Biochemist: The target is a cyclase: MAYILVRHDVENFDEWKPHFDDHDDFRVESGQQSYQLYRTESDPNALVMLFEFDTMANARSFAQSDDLREKMTEAGVQGEPEIAYLEQIAAKTGTEQSA

The starting design is an 81-residue minibinder: SDEAAALNQQLIEAARRGDKDEAGRTSPRLIEAWRRDPASISDLQSDIERNQLLAERHPKLADNFRAVVEELQVQLREAQQ

In silico complex, binder last:
Amino acid sequence: MAYILVRHDVENFDEWKPHFDDHDDFRVESGQQSYQLYRTESDPNALVMLFEFDTMANARSFAQSDDLREKMTEAGVQGEPEIAYLEQIAAKTGTEQSA
Amino acid sequence: SDEAAALNQQLIEAARRGDKDEAGRTSPRLIEAWRRDPASISDLQSDIERNQLLAERHPKLADNFRAVVEELQVQLREAQQ
């Protein structure tokens, strides 16, 4: 599994979120396995996202795609996103739940 | 490889536009890129699953995605020998 950490500001979160949700089908087709979306506590329009991808090559190709750039502009993303390509080297879950 | 991943992304974008001519040009290039630089077993399994999903979601271009799956399945079988 590969990860992309993305940080960017948006003009208006309520306008941005529907675009983000509508884009999920393309992200899944491009190799997205899951995501976590965060709002900065002190600035709710400063967003942080952690995307899990099936391979690092697919993660890079998605992040560099023209479609993503177009969608970010349509959604009101401001400035250049900060992007980091990550490998997970450790993780710990808090509490396991039985079915 | 990065080349194969970029070509697979192009094929996805062609499928979303319904561009059969671009898809027909792209899938052979993608197969050739994978032949030049085969993926690891785990990456092959992931890319097989993803291209099977793409064939299901894009029935008009299913043959292009299935051709990719067939090549990757051959490579997976060879890698497991």

How does it sit?

Structural biologist: All structures and outcomes here are computed predictions about the interface, not measurements. Binder helix 1 lies across target F26 and reaches A57, R60 and S61. Helix 3 meets target D54, T55 and N58, and both helices converge on target E29.

Biochemist: Explain what the first mutation, Q9L, does to binding.

Structural biologist: Binder Q9, in helix 1, hydrogen-bonds to target S30. Leucine is predicted to enhance binding and becomes our reference, the best design so far, on which further mutations are made. It rests against target F26 and S61, while binder R50 loses its packing against target E29. Covering the aromatic ring probably outweighs the lost hydrogen bond.

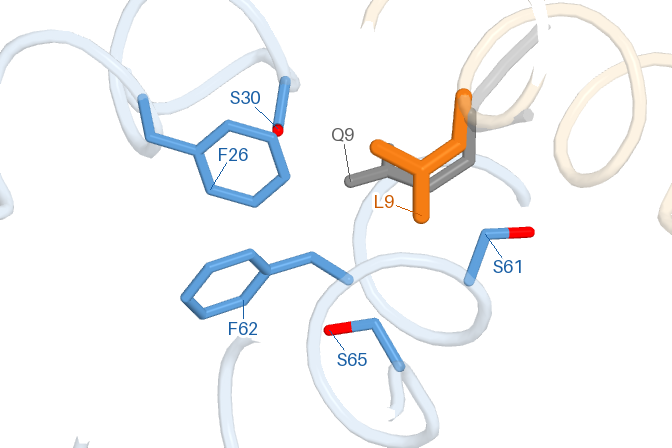
Q9L, with the old side chain gray, the new one orange, and target F26, S30, S61, F62 and S65 blue. The close-ups each come from a single predicted structure, whose polar contacts are dashed; only those that persist from model to model count as bonds in the text.

Biochemist: Is D2E/A5N expected to be a poorer binder than the reference?

Structural biologist: In helix 1, D2 forms a salt bridge with target R60, and A5 touches target A57. Yes, it is predicted to be far poorer. No reliable pose emerges; crowding at position 5 is plausible, but this round cannot separate the mutations.

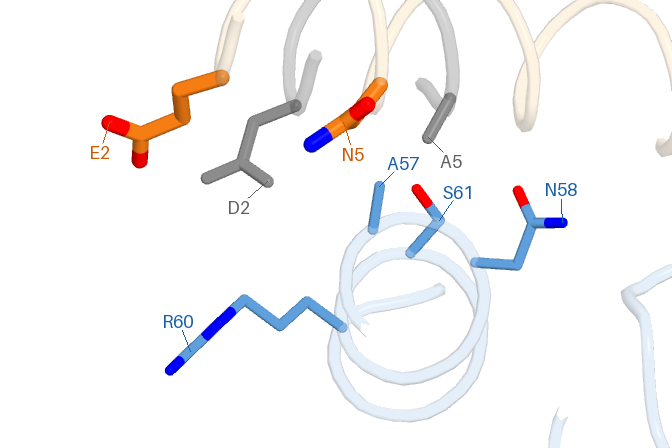
D2E/A5N with target A57, N58, R60 and S61.

Biochemist: Is R16Y predicted to bind more tightly than the reference?

Structural biologist: R16, in helix 1, lies against target F26 and pairs with E29's negative charge. No, far less tightly in the prediction. Tyrosine touches both and hydrogen-bonds to E29, but that, even with extra packing elsewhere, apparently cannot replace the salt bridge.

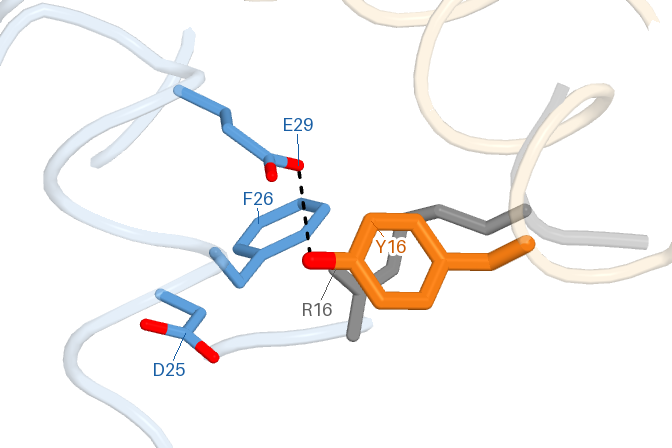
R16Y with target D25, F26 and E29.

Biochemist: Would I12H/R50Y be expected to mature affinity?

Structural biologist: I12, in helix 1, contacts target F26 and E29. R50, in helix 3, touches target S30, salt-bridges D54, and hydrogen-bonds to N58 and the E29 backbone. No, predicted affinity erodes sharply. The placement becomes uncertain, perhaps because a hydrophobic contact and a polar network are disturbed together.

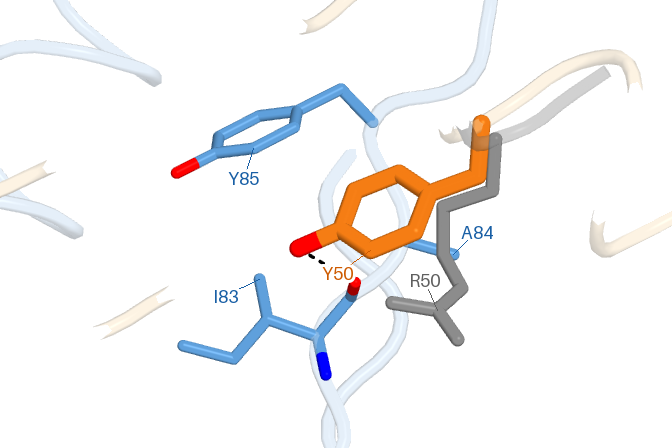
R50Y, with the old binder overlaid on the new pose, beside target I83, A84 and Y85.

Biochemist: Would I12A/R16Q hurt how the binder sticks?

Structural biologist: Both original residues contact target F26 and E29. Yes, it's predicted to hurt badly. Alanine only grazes F26, while glutamine keeps its F26 contact but offers E29 a neutral hydrogen bond. Lost packing and lost charge could both contribute.

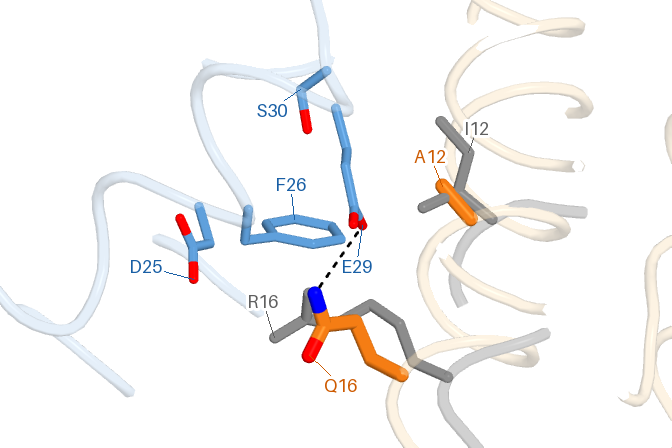
I12A/R16Q with target D25, F26, E29 and S30.

Biochemist: What is the expected outcome of N51H?

Structural biologist: N51, in helix 3, has no consistent target contact. Binding is expected to be greatly diminished. The binder has no dependable pose, and the contacts don't explain why.

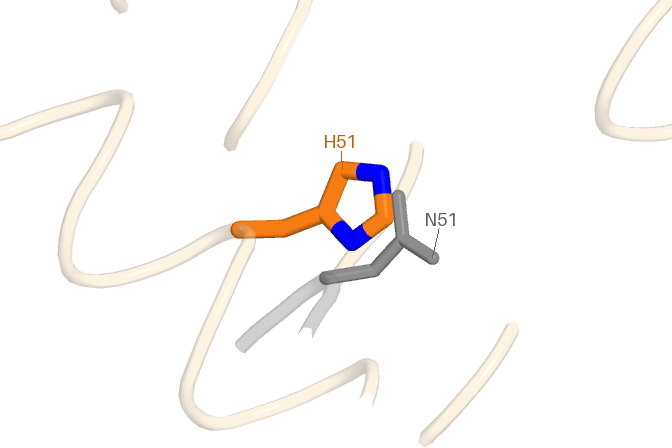
N51H, with no target residue close enough to draw.

Biochemist: What does D2L do to binding?

Structural biologist: Binder D2 pairs with target R60. The mutation impairs predicted binding. Leucine touches target A57 and R60, and binder A5 gains a backbone hydrogen bond with target S61, but the salt bridge seems to be worth more.

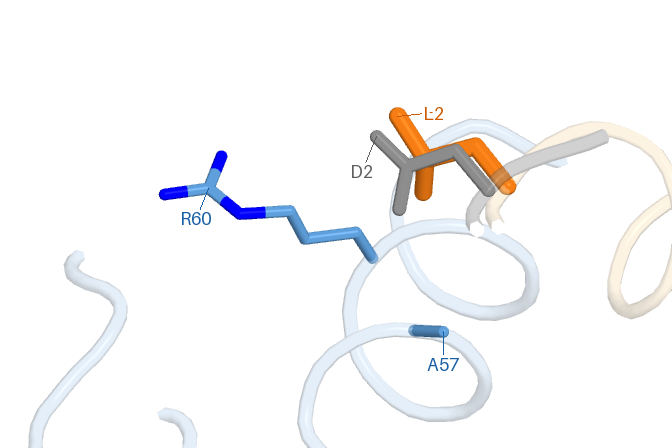
D2L with target A57 and R60.

Biochemist: Is A5I predicted to be a poorer binder?

Structural biologist: Binder A5 sits against target A57. Yes, it is modelled as much poorer, with no trustworthy pose. A branched side chain probably cannot fit where the helix approaches so closely.

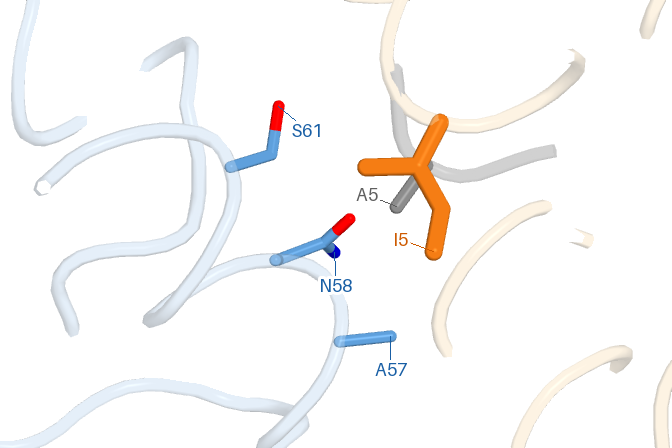
A5I with target A57, N58 and S61.

Biochemist: Is R16H predicted to bind more tightly?

Structural biologist: Binder R16 covers target F26 and salt-bridges E29. No, it is expected to bind less tightly. Histidine retains the F26 contact and hydrogen-bonds to E29, while binder R50 loses its hydrogen bond to target N58. Histidine is mostly neutral, again suggesting that charge matters here.

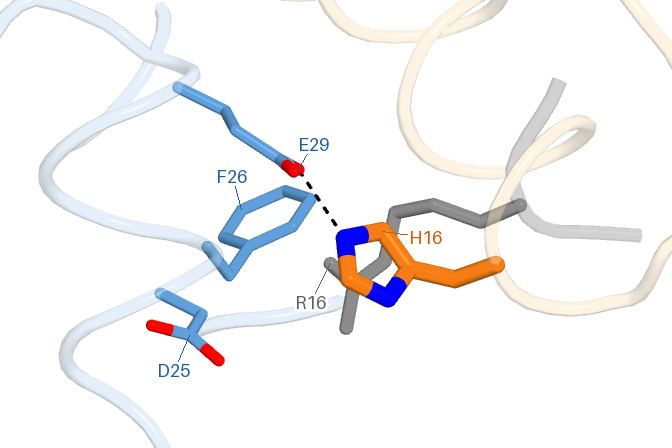
R16H with target D25, F26 and E29.

Biochemist: Would I12H/H58N mature the modelled affinity?

Structural biologist: Binder I12 touches target F26 and E29, and binder H58, in a loop, touches and hydrogen-bonds to that same E29. No, computed affinity falls steeply. The pose is unreliable, as with the earlier I12H pair, though neither round isolates that mutation.

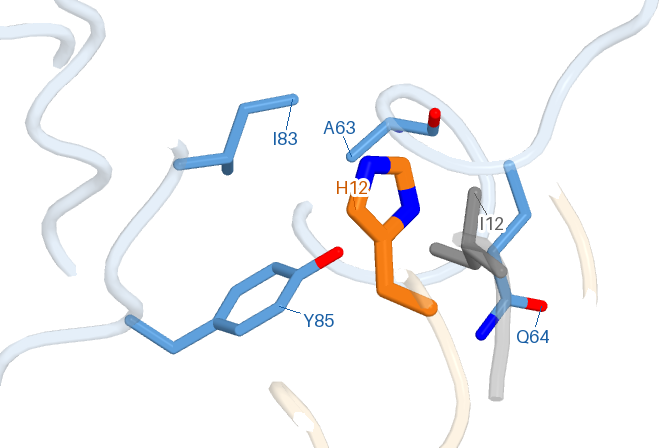
I12H, with the old binder overlaid on the new pose, beside target A63, Q64, I83 and Y85.

Biochemist: Would D2E/S42E hurt computed binding?

Structural biologist: Binder D2 bridges to target R60, while S42, in helix 3, has no stable partner on the target. Yes, it's predicted to hurt. E2 only brushes R60, and E42 still finds no lasting contact. Side-chain length may matter at position 2, although S42E could share the blame.

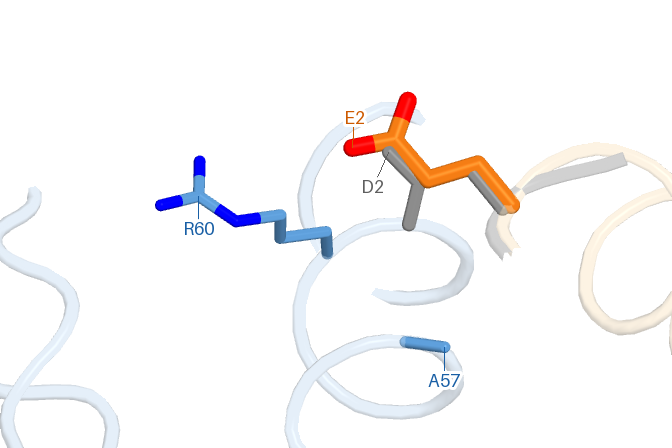
D2E with target A57 and R60.

Biochemist: What should we expect from A5E?

Structural biologist: It replaces the methyl group facing target A57. Predicted binding is greatly diminished, and no convincing pose emerges. Since charged and hydrophobic replacements both fare badly, size is the likely problem.

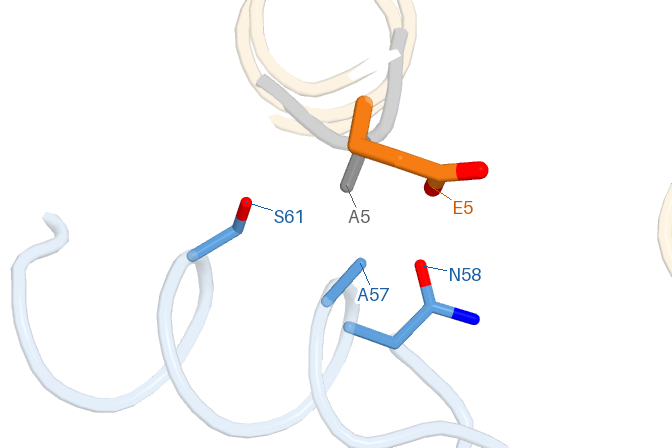
A5E with target A57, N58 and S61.

Biochemist: Explain what A6R/S46A does.

Structural biologist: A6, in helix 1, makes a backbone hydrogen bond with target S61, and S46, in helix 3, touches target D54. The pair enhances predicted binding and joins Q9L in the reference. R6 only skims S61, binder A5 now makes the backbone bond, and A46 still meets D54. Added positive charge may suit this acidic surface, or alanine may steady helix 3, but neither mutation can be credited alone.

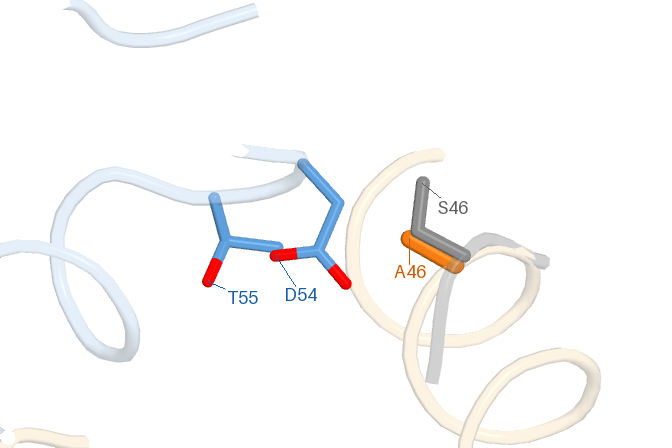
S46A with target D54 and T55.

Biochemist: Is S1A/L9R modelled as a poorer binder than this new reference?

Structural biologist: The binder's terminal S1 grazes target A57, and L9 rests on target F26 and S61. Yes, far poorer by prediction. A1 has no persistent contact, and R9 trades the packing for a hydrogen bond to S61. Losing hydrophobic cover on F26 is a plausible cause, though not isolated here.

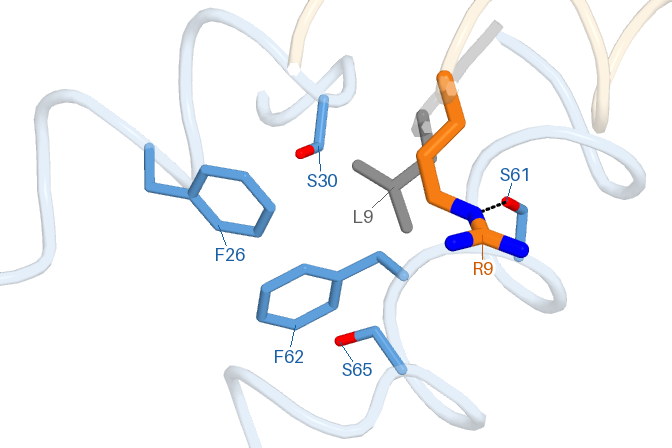
L9R with target F26, S30, S61, F62 and S65.

Biochemist: Is A5V/L54F expected to bind more tightly?

Structural biologist: Binder A5 contacts target A57 and S61, and L54, in helix 3, leans on target E29. No, modelled binding is far weaker, with no credible pose. Both mutations add bulk, so either might crowd the interface.

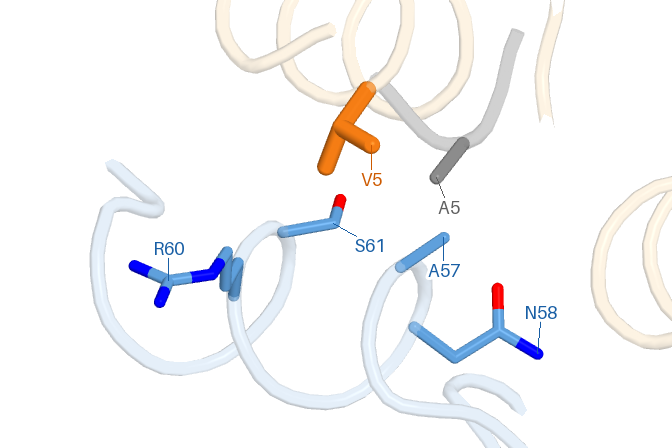
A5V with target A57, N58, R60 and S61.

Biochemist: Would E13Q be expected to mature affinity?

Structural biologist: E13, in helix 1, lies against target F26. No, predicted affinity stays about flat, so the reference stands. Glutamine keeps the contact, suggesting it depends little on charge.

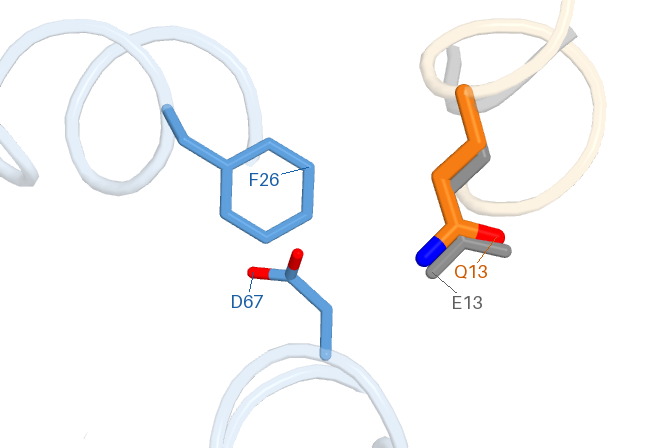
E13Q with target F26 and D67.

Biochemist: Would E49R hurt modelled binding?

Structural biologist: E49, in helix 3, makes no sustained target contact. No, no real effect is predicted, and the reference stays. Arginine makes none either, which probably explains why reversing the charge is tolerated.

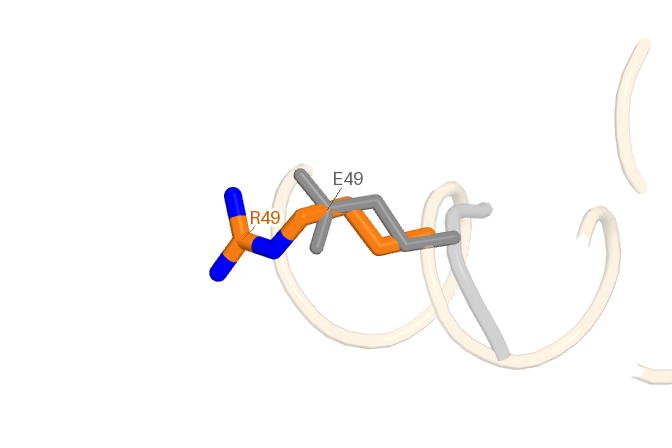
E49R, with no target residue close enough to draw.

Biochemist: Which design is best overall?

Structural biologist: A6R/Q9L/S46A, which has a confidently modelled interface and is predicted to bind far better than the start: SDEAARLNLQLIEAARRGDKDEAGRTSPRLIEAWRRDPASISDLQADIERNQLLAERHPKLADNFRAVVEELQVQLREAQQ

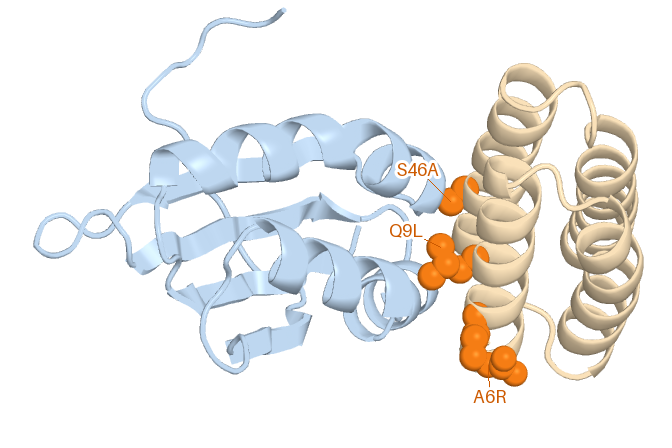
The final complex, with the target pale blue, the binder pale orange, and side chains that differ from the start as orange spheres.

Biochemist: What does this target want from a binder?

Structural biologist: The predictions favor hydrophobic cover for target F26, from binder L9 and probably I12, plus arginine at 16 to pair with target E29. They favor tiny alanine at 5 against target A57, and aspartate at 2 opposite target R60. The best design also carries R6 and A46 together, and keeps binder R50, L54, R57 and H58 around target E29, with R50 bridging to target D54 and R57 to target D25, though their individual contributions are unresolved.

Binder position 13 tolerates glutamine, and 49 arginine. The predictions argue against bulk at 5, neutral replacements at 16, polar side chains at 9 and, for unclear reasons, histidine at 51.